The target was a HEAT repeat domain-containing protein from Bacteroidales, possibly a single domain of it: NWDVRRSAAGNPNTPVEVLTELAKDSNCDVRCSAAGNPNTPVEVLTELAKDSNWDVRCSAAGNPNTPVEVLTELAKDSNWSVRRSAAGNPNTPVEVLTELAKDSDCDVRRSAA

Our starting binder was this antibody Fv: VH: QVQLQQSGAELVRPGTSVKVSCKASGYNFIVYPMQWIKQRPGQGLEWIGVISLARGRIDYNANFKGKATLTADKSSSIVYMQLSSLTSDDSAVYFCARILNFATFLLAYWGQGTTLTVSS VL: DVVMTQTPLSLPVSLGDQASISCSSSQSLDSENGYAELHWYLQKPGQSPKLLIYKVSRRASGVPDRFSGSGSGTYFTLKISRVEAEDLGVYFCSQDDLYSATFGGGTKLEIK

Co-folded model of the target and the binder:
């Protein structure tokens, strides 16, 4: 049941080995939960930041543990929701936020402000 | 577990000020902004403003500029909302609330509410 | 400024009934991503609002599948297939915009 897997992916106590497998789940909501999990390893977050599904990339962009290098790339994402999440992330560098404050999308600019 | 614990009910006179508190626990207080919502009797919900310690930013709904003032105490993990020049229109339940995450920005965690009654 | 209007304001039901609550917006909420930032909250008496449905149709964690949301553009619907006592309360739609939100006026689901 995907809803059970989604709950497991979001649980901070779920073992890293299980999170790594849930990050490869066929269901995008499960992968979103893994991308948002505070204990998901950096290498797994890096792969989730390249996910074909924009919702998954949003979840990676919004994760406080996502590396600065990955956030910098997510700030250039074609999808405005992904850029908005990157702009909101507490670890996004000031120089990246400066560029996001000039974004074509108003919600991205507001998130960067 | 994310918890937002608000201060108790207030009964105050018009023309005075009141300070409502919201104590946060179960997460990194600095990282997540705190929002405030007003609910008038009979169901309406109205956004008041947001304080972000991570960004050093406070934004208010235009209707609440000059009425509401948001501050925070980092060491105690408490956000305060002061309401000034109180009138009967300020009688409401006030909630602090936090977003679920930066992917969705959905208001998912709410304090229990603080009832303010302004009476002459 | 977006105005959110809910109907009905009060919806009396018997337990086990189907229920349908509507929310309309003064402007289209459609986006390039194929979703709207239209959400539903349930506030039970004496409690704070709790997220129920987000982005039109997605159930929040722990929300039973008897709740479903649909809609696009300016018109959105929340449906409950079989009302239970725990479902009673006031339902709010919202259009969330980053760190701010615009709420509908609410729909009270109550026993006939």
């Amino acid at each position: 049941n995907w809803d059970v897997r989604r709950s497991a992916a979001g649980n901070p106590n779920t073992p890293v080995e299980v999170l790594t497998e849930l990050a490869k789940d066929s269901n995008c909501d499960v992968r979103c939960s893994a991308a948002g999990n505070p204990n998901t390893p950096v290498e797994v977050l890096t792969e989730l930041a390249k996910d074909s599904n924009w919702d998954v990339r949003c979840s990676a962009a919004g994760n406080p543990n996502t590396p600065v290098e990955v956030l910098t790339e997510l700030a250039k994402d074609s999808n405005w929701s992904v850029r908005r999440s990157a702009a909101g992330n507490p670890n996004t560098p000031v120089e990246v936020l400066t560029e996001l404050a000039k974004d074509s999308d108003c919600d991205v600019r507001r998130s960067a402000a | 577990q994310v918890q937002l614990q608000q201060s108790g009910a207030e009964l105050v006179r018009p023309g005075t000020s009141v300070k409502v508190s919201c104590k946060a626990s179960g997460y990194n207080f600095i990282v997540y902004p705190m929002q405030w919502i007003k609910q008038r009797p009979g169901q309406g919900l109205e956004w008041i403003g947001v304080i972000s310690l991570a960004r050093g930013r406070i934004d208010y709904n235009a209707n609440f500029k000059g009425k509401a003032t948001l501050t925070a105490d980092k060491s105690s993990s408490i956000v305060y909302m002061q309401l000034s020049s109180l009138t009967s229109d300020d009688s409401a339940v006030y909630f602090c609330a936090r977003i679920l995450n930066f992917a969705t920005f959905l208001l998912a965690y709410w304090g229990q509410g603080t009832t303010l009654t302004v009476s002459s | 400024d977006v105005v959110m209007t809910q109907t009905p304001l009060s919806l009396p039901v018997s337990l086990g009934d189907q229920a349908s609550i509507s929310c309309s917006s003064s402007q289209s909420l459609d986006s390039e991503n194929g979703y709207a930032e239209l959400h539903w909250y349930l506030q039970k008496p004496g409690q704070s609002p709790k997220l129920l449905i987000y982005k039109v149709s997605r159930r929040a964690s722990g929300v039973p599948d008897r709740f479903s949301g649909s809609g696009s553009g300016t018109y959105f619907t929340l449906k409950i297939s079989r009302v239970e006592a725990e479902d009673l309360g006031v339902y709010f739609c919202s259009q969330d915009d980053l760190y701010s939100a615009t709420f509908g006026g609410g729909t009270k689901l109550e026993i006939k």

I'll prefix its heavy- and light-chain residues with H: and L:, numbering sequentially along each chain, and leave target residues bare. The site was mostly helical, with exposed tryptophans W54 and W80, acids D29, D55 and D107, and arginines R6, R84 and R110, beside a loop carrying P90. All the structures and binding effects I'll describe came from computation, and none from the bench.

The first mutant combined H:F102T, L:E37Y and L:R58A. The phenylalanine had rested against G62, G88 and P90, while the glutamate paired with R84 and the arginine with D55. Where these mutations were made, predicted affinity fell sharply. No reliable pose emerged, plausibly because aromatic packing and charge pairing went together.

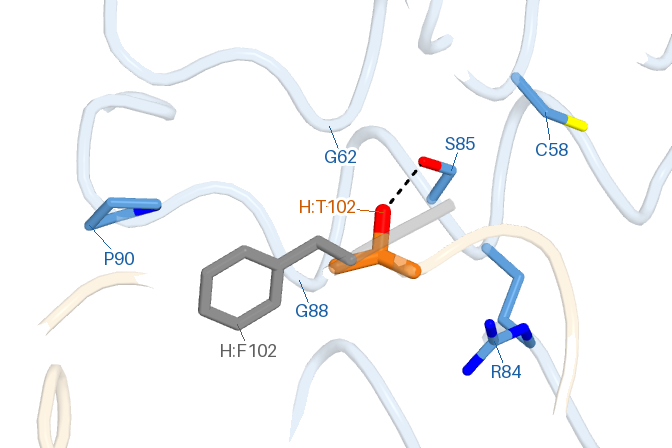
H:F102T near G62, G88 and P90, with the old side chain gray, the new one orange and target residues blue. The close-ups each come from a single predicted structure, whose polar contacts are dashed; some don't hold up in repeat predictions, and the text doesn't count them.

Next came L:Y35L and L:R59L. The tyrosine had touched W54 and hydrogen-bonded to S81; the arginine's backbone bonded to R6. Following these mutations, the binder was predicted to bind more weakly. The R6 bond survived, but L:L35 made no lasting contact, perhaps lacking the reach.

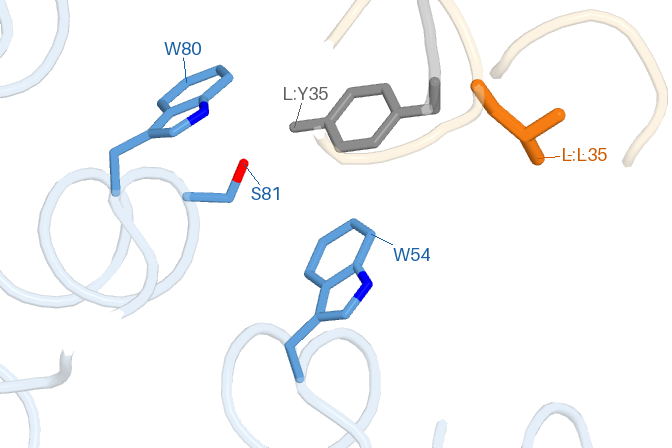
L:Y35L with W54, W80 and S81.

Then we had H:R57F, L:R59D and L:D97S. H:R57 had touched A113 and bonded to the R110 backbone, L:R59 held R6, and L:D97 paired with R110 near the like-charged D107. Incorporating the three reduced modelled affinity. H:F57 lost steady contact and the others only grazed the target, so the cost may have been shared.

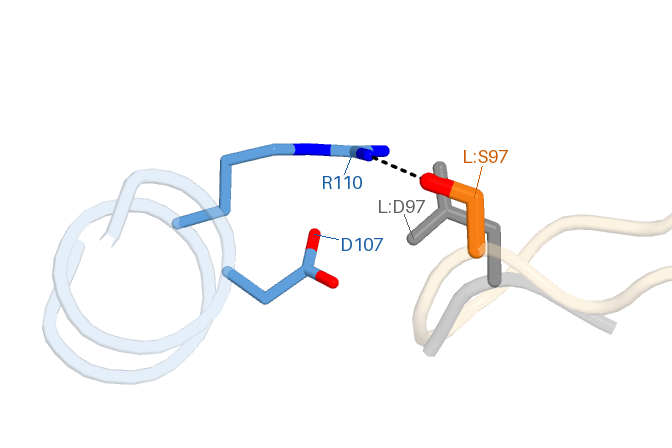
L:D97S with D107 and R110.

H:R57P and H:F102L changed that same heavy-chain arginine and the ring lying on G62, G88 and P90. Once both were in, the binder was expected to bind far more loosely. There was no trustworthy pose. Glycines leave a shallow surface that may suit a flat ring better than leucine, though proline could also have distorted CDR-H2.

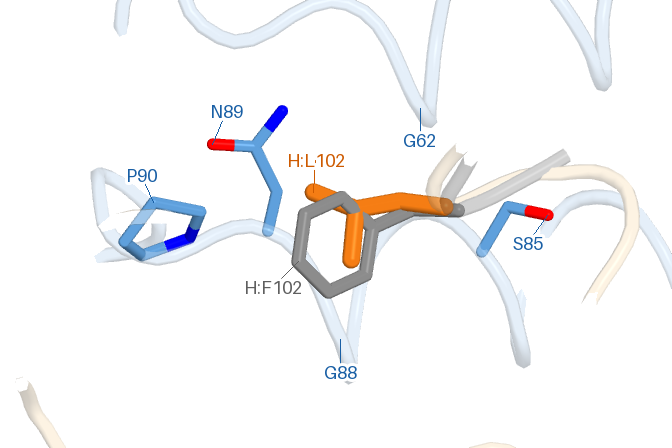
H:F102L with G62, G88 and P90.

H:A103S came with H:L106A. The alanine's backbone had bonded to S85; the leucine had no steady target contact. With the parent as baseline, this pair greatly lowered predicted affinity. The serine pressed against C58, the S85 bond went, and H:F105 and L:L98 left R84. Perhaps serine crowded a tight spot, or the leucine had been supporting CDR-H3.

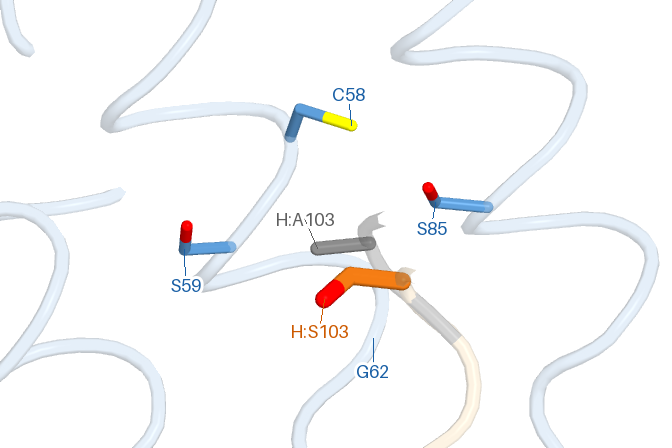
H:A103S with C58, S59, G62 and S85.

L:N33Y and L:Y35F altered residues that both touched W54 and bonded to S81, with the asparagine also reaching N79 and W80. After these mutations, the binder likely bound more loosely, by the prediction. L:F35 kept W54, but L:Y33 merely brushed W80. The lost hydrogen bonds may have mattered, as may contacts lost farther off at R84 and R110.

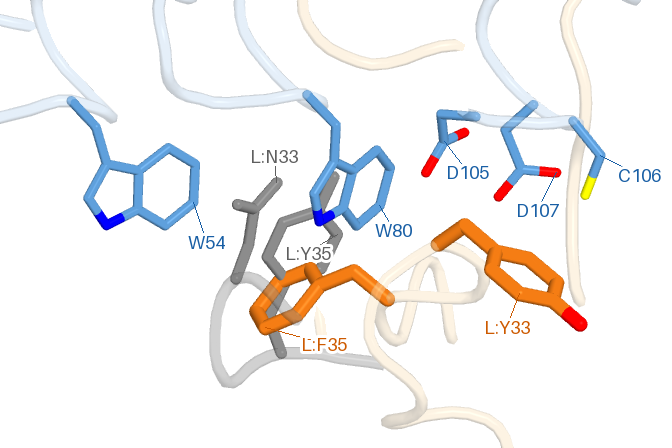
L:N33Y and L:Y35F with W54 and W80, the old binder laid onto the new pose.

The next mutant carried H:F105K, L:Y35K and L:Y54F, at positions that had packed on R84, engaged W54 and S81, and skimmed R6, respectively. Where these were made, computed affinity dropped steeply. The pose was uncertain, but a lysine facing R84 might well have been repelled.

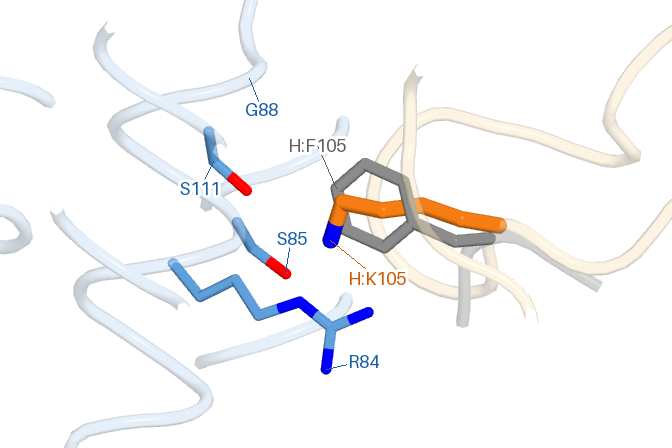
H:F105K with R84, S85, G88 and S111.

Now consider H:A103G, L:Y35R and L:D97P. The alanine had bonded to S85, the tyrosine met W54 and S81, and the aspartate sat by R110 and D107. Following these mutations, the binder was predicted to bind more strongly, and this became the parent. Glycine kept the S85 bond, L:R35 lightly touched D29, W54 and D55, and the L:P97 backbone bonded to R84. Elsewhere, H:R55 gained A112 and A113, and L:R58 paired with D29. Less bulk near S85 and less repulsion from D107 may have improved the fit, though no mutation was tested alone.

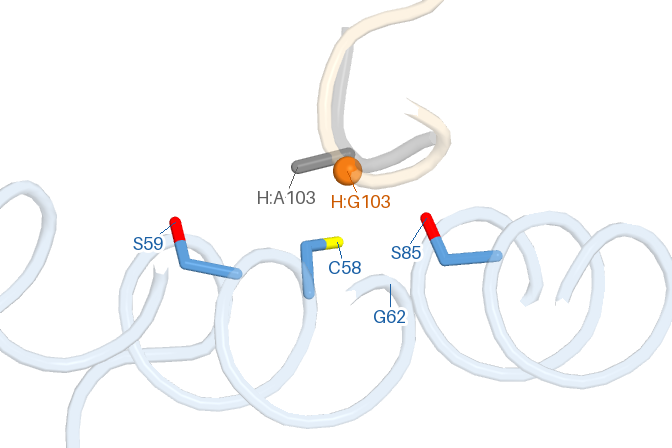
H:A103G with C58, S59, G62 and S85.

On that parent came H:R55I and L:S31D. The arginine had bonded to the backbone of A87, S111 and A112; the serine just grazed W80. Incorporating the pair severely reduced predicted affinity. No dependable pose remained, and I suspect the isoleucine, whose side chain cannot donate hydrogen bonds.

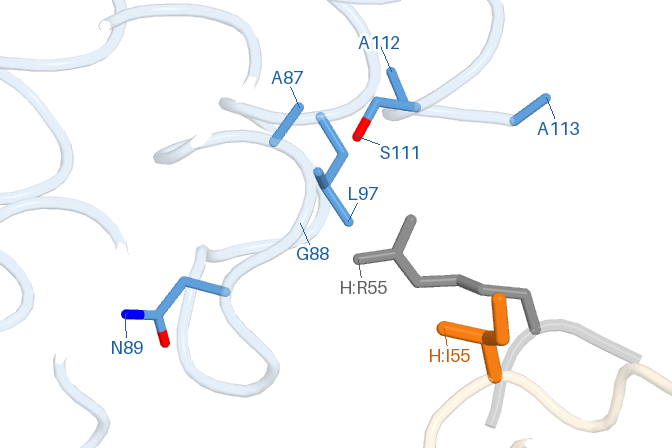
H:R55I with A87, S111, A112 and A113.

H:F102S and L:L98E replaced the ring over G62, G88 and P90 and a leucine nestled against D107, R110 and S111. Once these were introduced, the binder was expected to bind much more loosely. The model found no convincing pose. Both swaps traded hydrophobic packing for polarity, and glutamate may have been repelled by D107.

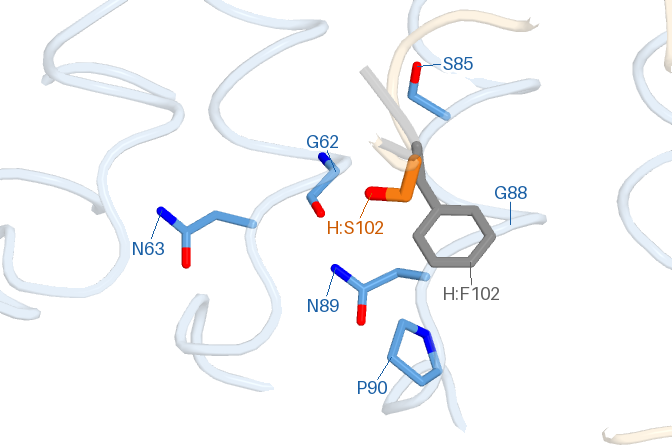
H:F102S with G62, G88 and P90, the mutant laid onto the earlier design's pose.

Then came H:R55V, L:A60K and L:L98F, changing the arginine bonded to A87, S111 and A112, an alanine skimming R6, and the leucine against R110. Relative to the parent, they lowered modelled affinity drastically. The pose was again unreliable. Valine, like isoleucine, could not replace the arginine's bonds, though the other mutations may have contributed.

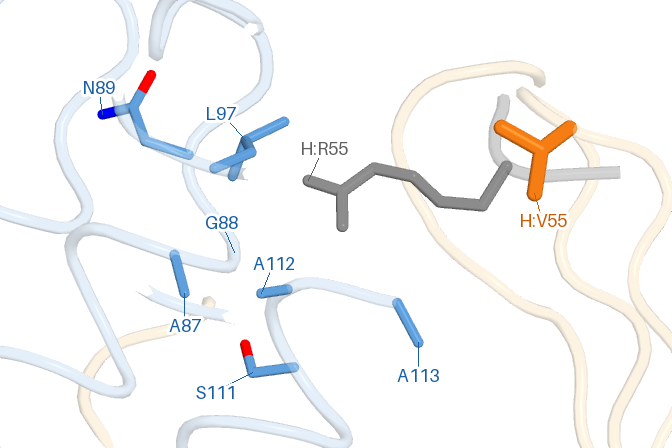
H:R55V with A87, S111, A112 and A113, the mutant laid onto the earlier design's pose.

L:K55E, L:R58G and L:L98N altered a lysine paired with D55, an arginine paired with D29 and D55, and that same leucine. After these, the prediction was for far looser binding. Without a credible pose, I can only infer that glutamate facing an acidic patch, stripped of its arginine partner, was unfavorable.

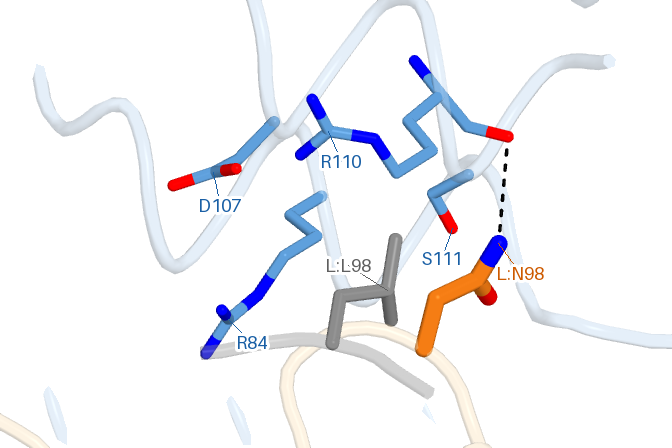
L:L98N with R84, D107, R110 and S111.

H:R57F returned, with L:E37D and L:Y99S. The arginine had met R110 and A113, the glutamate paired with R84, and the tyrosine brushed R110. Where these mutations were made, predicted affinity plunged. Yet H:F57 still touched A113, and L:D37 still paired with R84. The arginine's R110 bond and the L:P97 bond to R84 went, but the contacts hardly explained so large a drop.

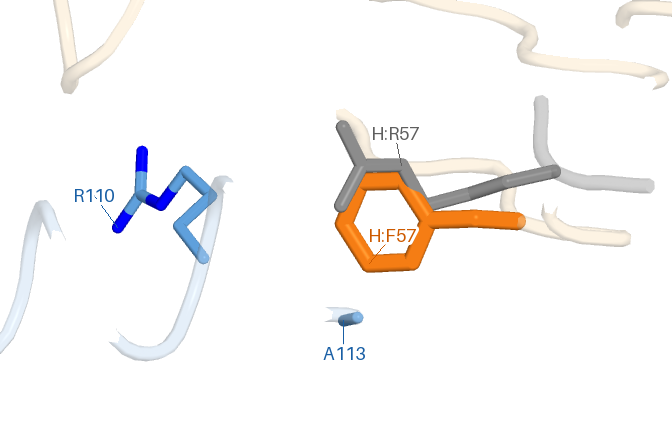
H:R57F with R110 and A113.

L:K55G and L:R59Y replaced the lysine paired with D55 and an arginine that now paired with D3 while its backbone held R6. Following these mutations, the binder was predicted to bind more strongly, and both were kept. Glycine made no steady contact, while tyrosine preserved the R6 bond. CDR-L1 rearranged its contacts: L:S31 bonded to W80, and L:R35 packed on W54 and paired with D55. Perhaps removing the lysine made room for that arginine.

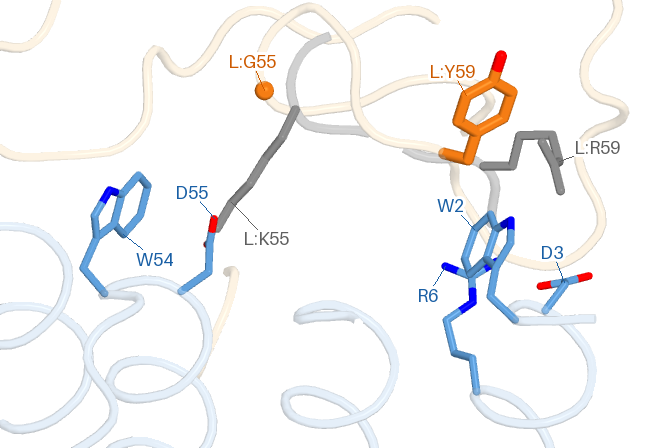
L:R59Y and L:K55G with D3, R6, W54 and D55.

That was the best design, carrying H:A103G, L:Y35R, L:K55G, L:R59Y and L:D97P, with a confidently modelled interface and predicted binding far better than the start: VH: QVQLQQSGAELVRPGTSVKVSCKASGYNFIVYPMQWIKQRPGQGLEWIGVISLARGRIDYNANFKGKATLTADKSSSIVYMQLSSLTSDDSAVYFCARILNFGTFLLAYWGQGTTLTVSS VL: DVVMTQTPLSLPVSLGDQASISCSSSQSLDSENGRAELHWYLQKPGQSPKLLIYGVSRYASGVPDRFSGSGSGTYFTLKISRVEAEDLGVYFCSQDPLYSATFGGGTKLEIK

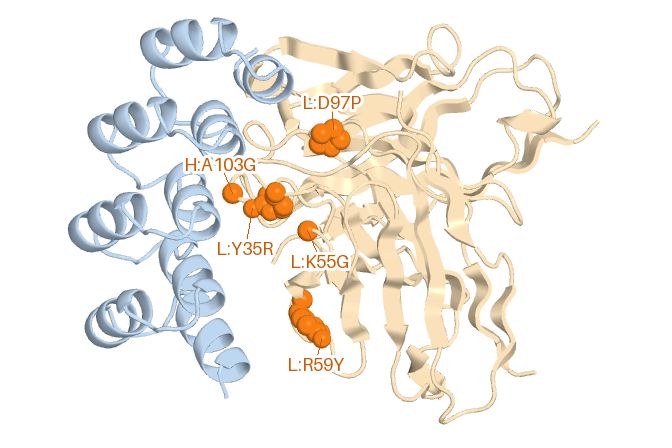
The final complex, target pale blue and binder pale orange, with side chains that differ from the start as orange spheres.

So what did this target want? Remembering that mutations always came in groups, the predictions favored arginine at H:55 for the backbone around A87 and S111, phenylalanine at H:102 over G88 and P90, and tiny glycine at H:103 beside S85. They favored H:F105 and L:E37 around R84, and leucine at L:98 against R110 and S111. Near D29 and D55 they favored arginines at L:35 and L:58, while the salt bridges from L:55, L:59 and L:97 proved dispensable. They argued against shrinking H:F102, making H:55 aliphatic, replacing H:R57 or L:L98, and setting an acid opposite D55 or a lysine at H:105 opposite R84.